Shaping a minibinder against holo-[acyl-carrier-protein] synthase

The starting design was a 66-residue minibinder that laid two helices and their connecting loop against a largely helical face of bacterial holo-[acyl-carrier-protein] synthase. All structures and changes in binding described here were predicted by computation, and none was observed experimentally.

Target sequence: MICGVGIDLVDVERMERLLERWGERAVARLFTPSEIRHCRGKVNRAECFAARFAAKEALAKALGHGWCEHFRWLDVEVVTDRAGKPSFVISGITRELVLQKRVFLSMTHIKSHSAAIVVTEEC

Starting binder sequence: SDKLKKFRDEVEFDATLHRELGINPSPSFKSTLNYKLKEYENDPDYEKMKKIVEKIFEELKKESLQ

Predicted structure:
Amino acid sequence: MICGVGIDLVDVERMERLLERWGERAVARLFTPSEIRHCRGKVNRAECFAARFAAKEALAKALGHGWCEHFRWLDVEVVTDRAGKPSFVISGITRELVLQKRVFLSMTHIKSHSAAIVVTEEC
Amino acid sequence: SDKLKKFRDEVEFDATLHRELGINPSPSFKSTLNYKLKEYENDPDYEKMKKIVEKIFEELKKESLQ
């Protein structure tokens, strides 16, 4: 049974300006070391970071208002397989929010925005 | 105190990130600030820290209604 849906859009230019102004402080606050290495290898780094932040925000939205107190950005890692299919690796206290759930992620990018949708299913 | 000043700097930075990304409402941001506040629940300055967080939430809420 589907128990949550979240969607988020992130303006790529805003992410680019944030990266220019705040650099490693912003990146280290929002993204895991693995995500940082992945996105820094991309031609459009801001697009990559924007997509990952959209995914994390979409997950927080899908989990609902009352459960957000245990959501931490660095507990949530977006990984991609060799075909480019994204999924989450969730750790720490944030993992408790998804123990009894299946979590589905899709991401896409256009020049101006990155987007993510998350669907949660009760097992 | 140095601890209170550091706390204020950290939460104001998180608020800056929220504003620059233009995300409203932001469950992940709210959770992050509440979790950070909980880490100091036994600190003598806890009530001052709580008021700082509450003020940030009110400011962001007002901004999102425009």
């Amino acid at each position: 049974m589907i128990c949550g849906v979240g969607i988020d859009l992130v303006d790529v230019e805003r992410m680019e300006r944030l990266l220019e102004r705040w650099g490693e402080r912003a990146v280290a606050r929002l993204f895991t070391p693995s995500e940082i290495r992945h996105c820094r290898g991309k031609v459009n780094r801001a697009e990559c970071f924007a997509a990952r932040f959209a995914a994390k925000e979409a997950l927080a939205k899908a989990l609902g208002h009352g459960w957000c107190e245990h959501f931490r950005w660095l507990d949530v890692e977006v990984v991609t397989d060799r075909a480019g299919k994204p999924s989450f690796v969730i750790s720490g206290i944030t993992r408790e929010l998804v123990l009894q759930k299946r979590v589905f992620l899709s991401m896409t990018h256009i020049k101006s925005h990155s987007a993510a949708i998350v669907v949660t299913e009760e097992c | 105190s140095d601890k209170l000043k550091k706390f204020r700097d950290e939460v104001e930075f998180d608020a800056t990130l929220h504003r620059e990304l233009g995300i409203n409402p932001s469950p992940s941001f709210k959770s992050t600030l509440n979790y950070k506040l909980k880490e100091y629940e036994n600190d003598p300055d806890y009530e001052k820290m709580k008021k700082i967080v509450e003020k940030i939430f009110e400011e962001l809420k007002k901004e999102s209604l425009q």

The binder's first helix set Phe13, Leu17 and Leu21 along a nonpolar stretch of the target that included Leu18, Trp22, Ala26, Leu30 and Phe53, while its acidic residues paired with nearby arginines. Its second helix reached the target's Glu57 and the segment from Cys68 to Trp73. Each candidate was made from the best binder so far, the baseline, and compared with it.

Glu20→Tyr in the first helix, with Tyr35→Trp in the second, was predicted to be harmful. Glu20 had formed a salt bridge with the target's Arg21 and hydrogen bonds with Arg14 and Trp22, whereas tyrosine offered only packing. Trp35 still lay against the target's Arg72 but lost the hydrogen bond to it. Either loss of polar pairing could have been responsible.

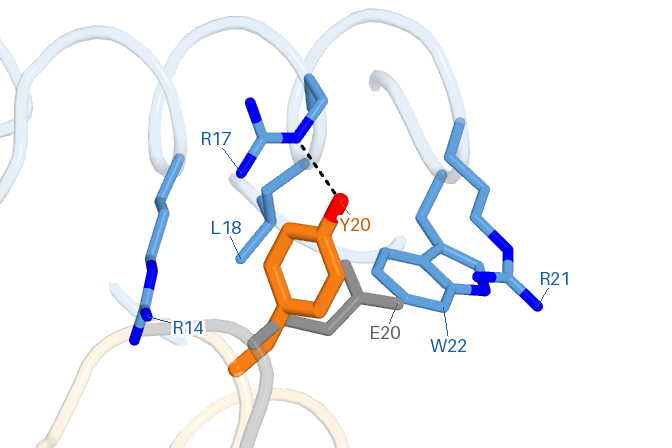
Glu20→Tyr beside the target's Arg14, Arg21 and Trp22, with the old side chain in gray, the new one in orange and target residues in blue. These views use one predicted model apiece and draw its polar contacts as dashes; the text goes by what most predictions agree on, which may be fewer bonds.

The candidate combining Glu10→Gln in the first helix and Thr32→Phe in the second was expected to be a weaker binder. Gln10 gained contact with the target's Arg29, and Phe32 met Trp73 as threonine had. The contacts did not explain the decline, although removing an acid near an arginine-rich surface may have mattered.

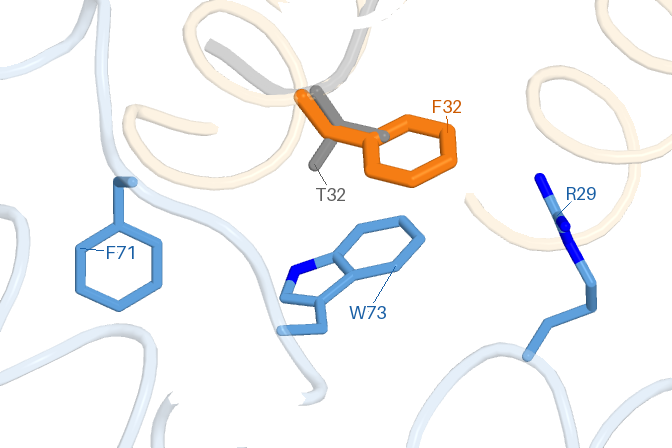
Thr32→Phe with the target's Arg29, Phe71 and Trp73.

Leu17→Tyr, in the first helix, was predicted to destabilize the complex. Leucine had nestled among the target's Leu18, Ala26, Arg29 and Leu30. Tyrosine kept only Leu30 of these and reached toward Phe53 and Trp73. The binder shifted, breaking the salt bridge from its Asp14 to the target's Arg29, which suggested that the ring was too bulky.

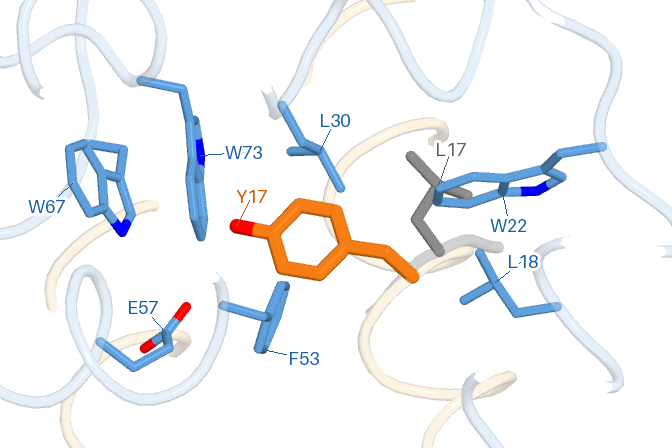
Leu17→Tyr among the target's Leu18, Leu30, Phe53 and Trp73.

Leu17→Phe, paired with Pro25→Ala in the loop, was also computed to be unfavorable. Phe17 exchanged the target's Ala26 and Arg29 for Trp22 and Phe53, and the binder again moved. Neither residue at position 25 held a steady contact. Ring size was again a plausible cause, though altered loop flexibility could not be excluded.

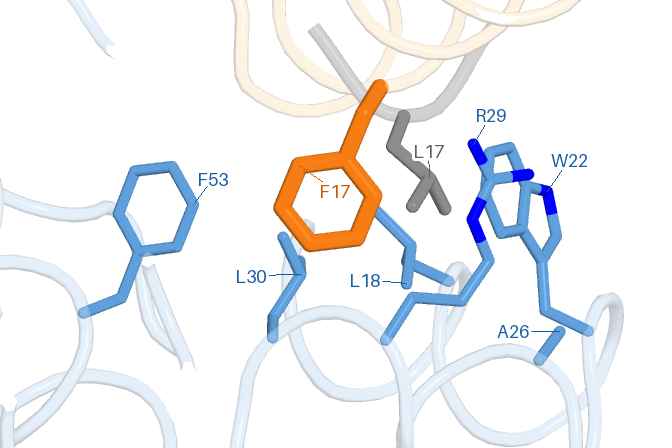
Leu17→Phe among the target's Leu18, Trp22, Leu30 and Phe53.

Asp9→Glu, in the first helix, was predicted to be harmless, with no gain either. The longer acid lost the salt bridge to the target's Arg25, so that pairing probably contributed little. The baseline stayed as it was.

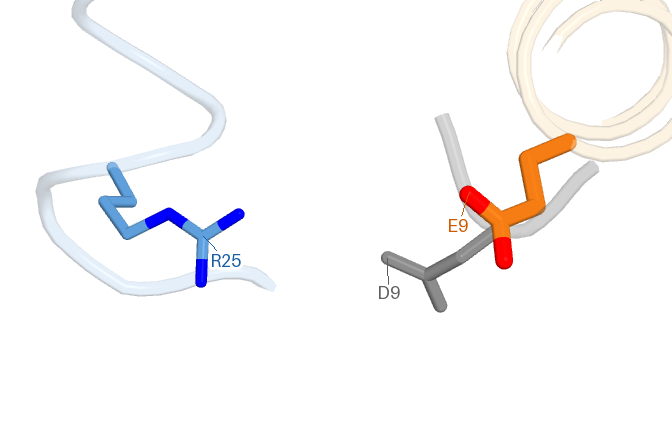
Asp9→Glu near the target's Arg25.

Together, Lys30→Ile and Ser31→Gly in the second helix were expected to help. Lysine had lacked a steady partner, but isoleucine rested against the target's Trp67. Glycine gave up serine's hydrogen bonds to the target backbone from Cys68 to Phe71, and the binder's own backbone now bonded to that of Phe71 at positions 31 and 32. Removing a side chain may have allowed this closer approach. Both mutations entered the baseline.

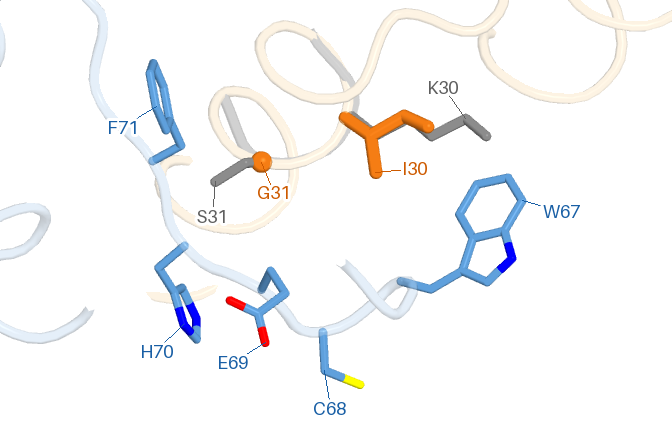
Ser31→Gly and Lys30→Ile beside the target's Trp67 to Phe71.

In the same helix, Phe29→Val with Asn34→Ser was expected to hurt. Valine still touched the target's Trp73, and position 34 remained marginal, but the backbone bond between the binder's Gly31 and the target's Phe71 disappeared. Valine, short and branched close to the backbone, may have supported the helix poorly.

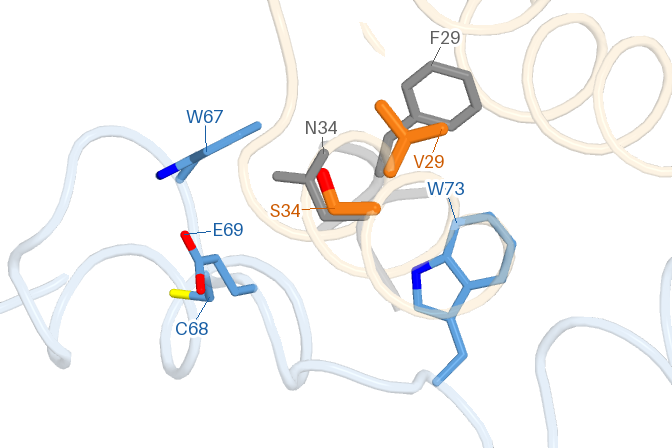
Asn34→Ser and Phe29→Val near the target's Trp67, Glu69 and Trp73.

Pro27→Phe and Thr32→Glu, both in the second helix, were predicted to stabilize the complex. Phe27 kept proline's contacts with the target's Ala60 and Lys61, reached Gly64, and made a backbone hydrogen bond to Glu57, plausibly through the amide hydrogen that proline lacks. Glu32 added a salt bridge to the target's Arg29 and lay along Phe71, Arg72 and Trp73. The pair was carried forward, with the credit undivided.

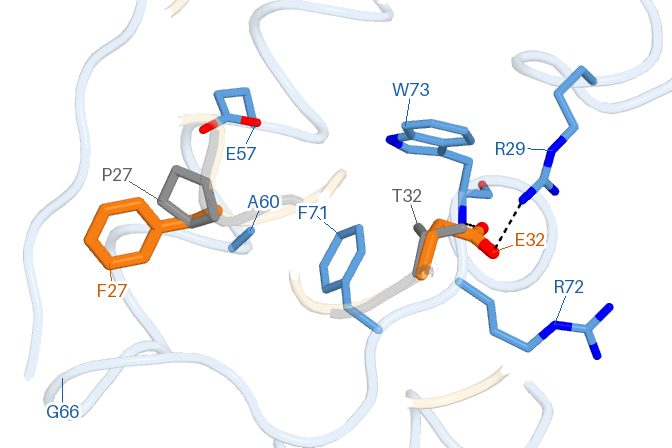
Thr32→Glu and Pro27→Phe with the target's Arg29, Glu57, Ala60 and Trp73.

A candidate carrying Leu17→Ile and Phe29→Lys, one in each helix, was expected to be a much weaker binder. Isoleucine retained all of leucine's partners, but lysine lost hold of the target's Trp73, and the binder's Phe27 and Ser28 lost their backbone bonds to the target's Glu57. A charge in place of nonpolar packing seemed the likelier cause, although neither mutation was tried alone.

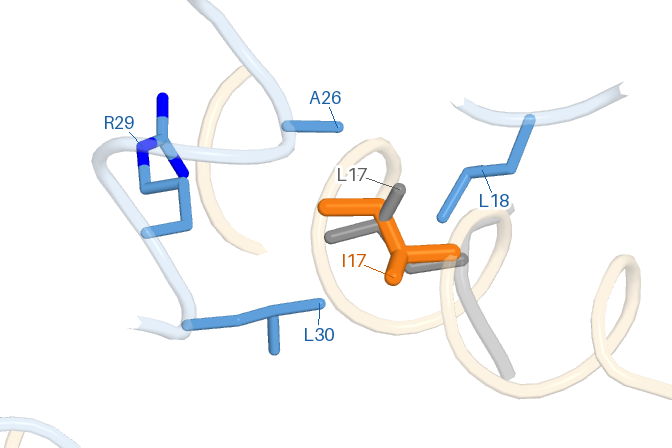
Leu17→Ile among the target's Leu18, Ala26, Arg29 and Leu30.

Phe13→Lys with Arg19→Gln, in the first helix, was computed to be strongly unfavorable. Phenylalanine had covered the target's Trp22, Arg25 and Ala26, while lysine found no stable partner. The binder's Glu32 also lost its salt bridge. Position 19 only grazed the target's Arg14 before and after.

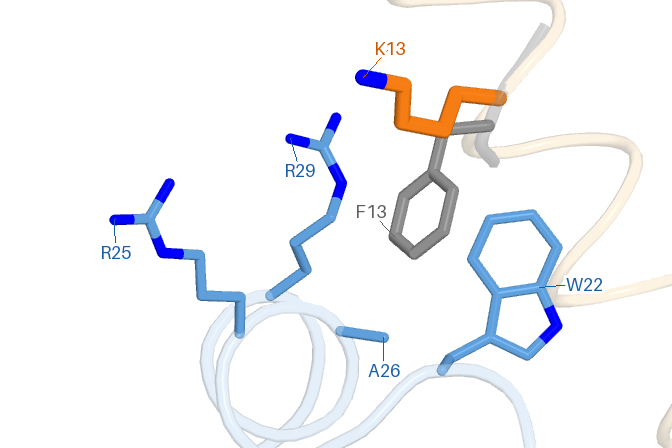
Phe13→Lys near the target's Trp22, Arg25, Ala26 and Arg29.

Phe13→Lys alone was predicted to be very harmful, so this mutation sufficed for a large loss. Here lysine touched the target's Trp22 and Arg29 but brought its positive charge close to Arg25 and Arg29. Both candidates suggested that this patch suited a broad nonpolar ring far better than a flexible cation.

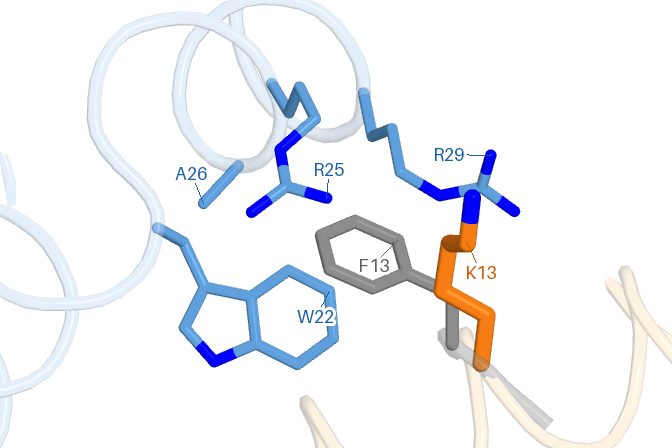
Phe13→Lys with the target's Trp22, Arg25 and Arg29.

Ile30→Phe and Tyr35→Glu, in the second helix, were expected to hurt badly. Position 30 lost its contact with the target's Trp67. Glu35 left tyrosine's place against the target's Arg72 and Ile93, gaining a hydrogen bond to His70 but approaching the like-charged Glu69. Lost packing and repulsion may both have contributed.

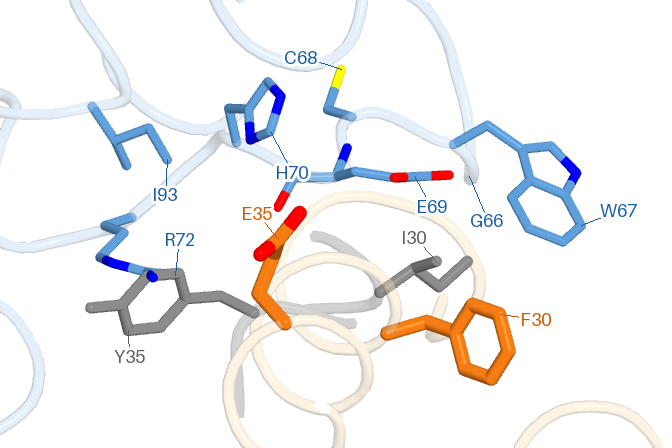
Tyr35→Glu and Ile30→Phe near the target's Trp67, Glu69, His70, Arg72 and Ile93.

His18→Met, in the first helix, was predicted to be helpful. Histidine had made no lasting contact, whereas methionine reached the target's Phe53 and Trp73. Its flexible, nonpolar chain probably filled space beside these rings that histidine had left unused. Met18 joined the baseline.

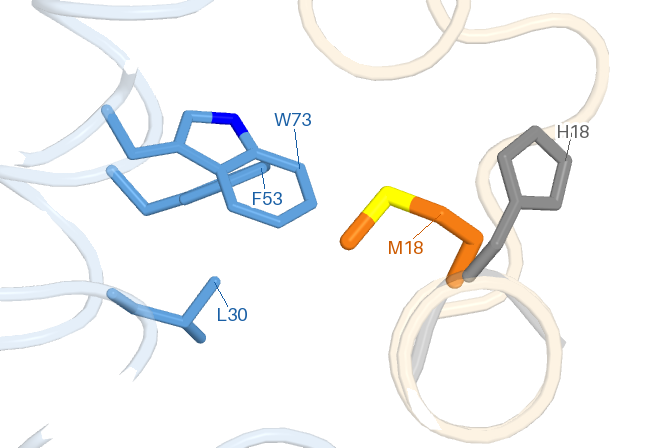
His18→Met with the target's Leu30, Phe53 and Trp73.

Phe29→Leu, in the second helix, was computed to be favorable and was also kept. Both side chains lay against the target's Trp73, so the contacts offered no clear explanation. Given the earlier valine and lysine candidates, leucine may have combined suitable size and nonpolar character with a good fit to helical geometry.

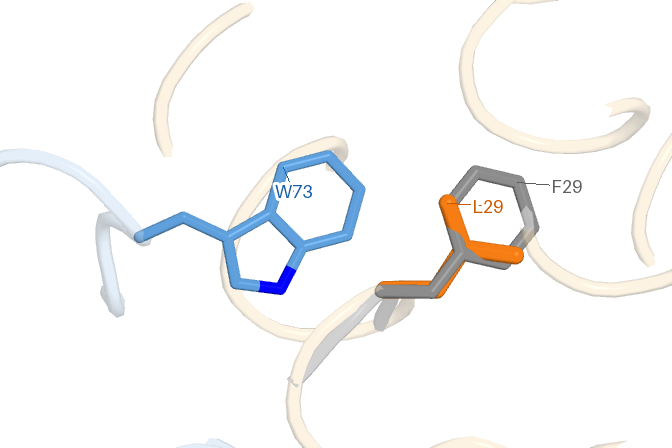
Phe29→Leu beside the target's Trp73.

Arg19→Ser in the first helix, with Ser28→Ala in the second, was predicted to destabilize the complex. Position 19 stayed peripheral. Alanine preserved the packing on the target's Phe71 and Trp73 but could not make serine's side-chain hydrogen bonds to Glu57 and Trp73, making the missing hydroxyl the more probable cause.

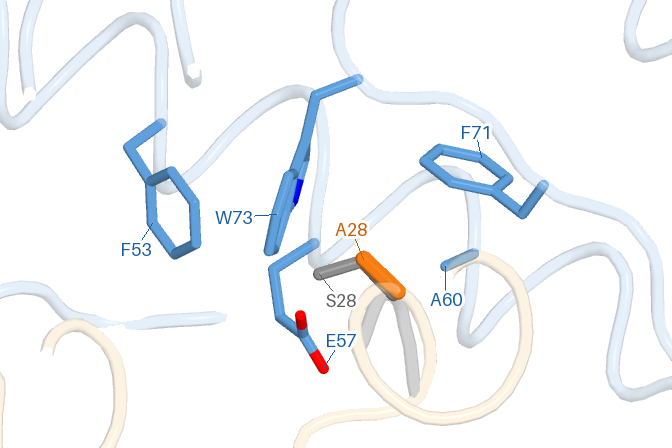
Ser28→Ala among the target's Glu57, Phe71 and Trp73.

The first-helix mutations Asp14→Ser and Glu20→Arg were expected to give a far weaker binder. Ser14 reduced the salt bridge with the target's Arg29 to a hydrogen bond, and Arg20 replaced the one with Arg21 by a pair of like charges. Together they presumably spoiled the electrostatic match to this basic surface.

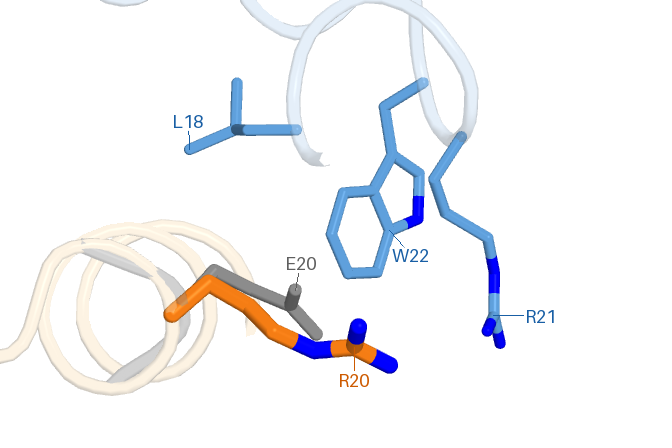
Glu20→Arg near the target's Leu18, Arg21 and Trp22.

Ser28→Thr, in the second helix, was computed to be neutral and was not adopted. Threonine kept the side-chain hydrogen bonds to the target's Glu57 and Trp73 and added contact with Lys56. Set beside the alanine candidate, this suggested that the hydroxyl mattered and that an extra methyl group was tolerated.

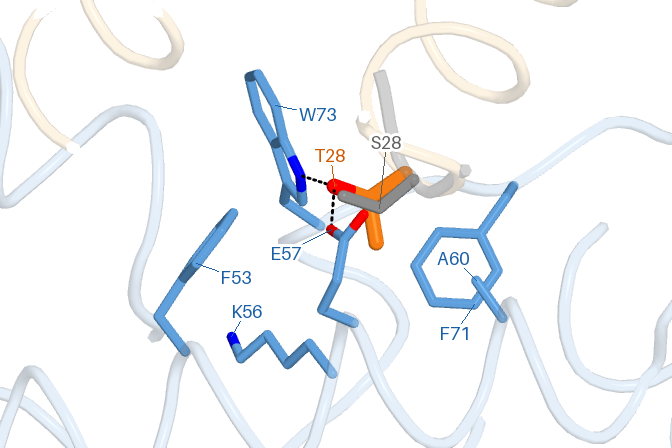
Ser28→Thr among the target's Lys56, Glu57, Phe71 and Trp73.

Thr16→Leu in the first helix, with Gly22→Gln in the loop, was predicted to be harmless but no improvement. Leucine met the target's Trp22 as threonine had, and glutamine gained a hydrogen bond to Arg14. Packing lost by the binder's Leu17 and Glu20 may have offset this, and the baseline was unchanged.

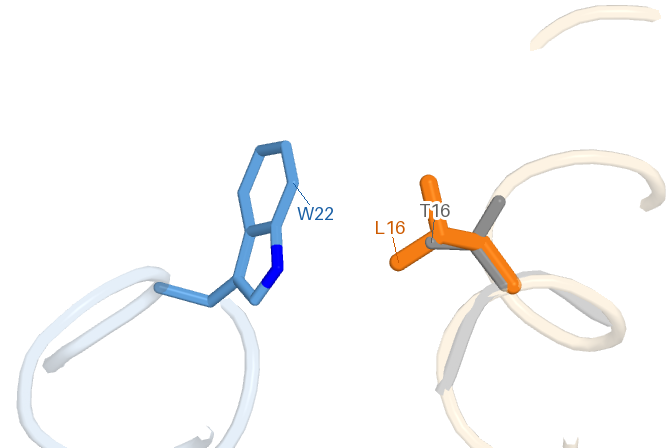
Thr16→Leu beside the target's Trp22.

The best design therefore carried His18→Met, Pro27→Phe, Phe29→Leu, Lys30→Ile, Ser31→Gly and Thr32→Glu. It was expected to be a much stronger binder than the starting design, and its interface was modelled with confidence.

Final binder sequence: SDKLKKFRDEVEFDATLMRELGINPSFSLIGELNYKLKEYENDPDYEKMKKIVEKIFEELKKESLQ

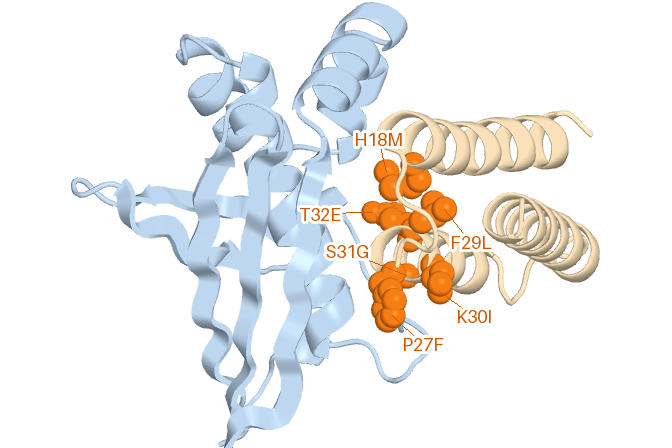
The final complex, with the target in pale blue, the binder in pale orange and the side chains that differ from the start as orange spheres.

The predictions favored a nonpolar core bordered by acids. In the binder's first helix, that meant Phe13 over the target's Trp22, Leu17 and Leu21 along its nonpolar stretch, and Met18 against its Phe53 and Trp73. The second helix did best with Leu29 on the target's Trp73 and a small hydroxyl side chain at 28 bonding to Glu57 and Trp73. The binder's Asp14, Glu20 and Glu32 matched the target's Arg21 and Arg29. Phe27, Ile30, Gly31 and Tyr35 completed the favored binder, though they, like those three acids, were only ever changed alongside another residue.

The clearest things to avoid were lysine at binder position 13 and an aromatic ring at 17. With less certainty, the predictions also disfavored positive charge at 20 or 29, valine at 29, a bulky ring at 30 or 32, an acid at 35, and the loss of the hydroxyl at 28.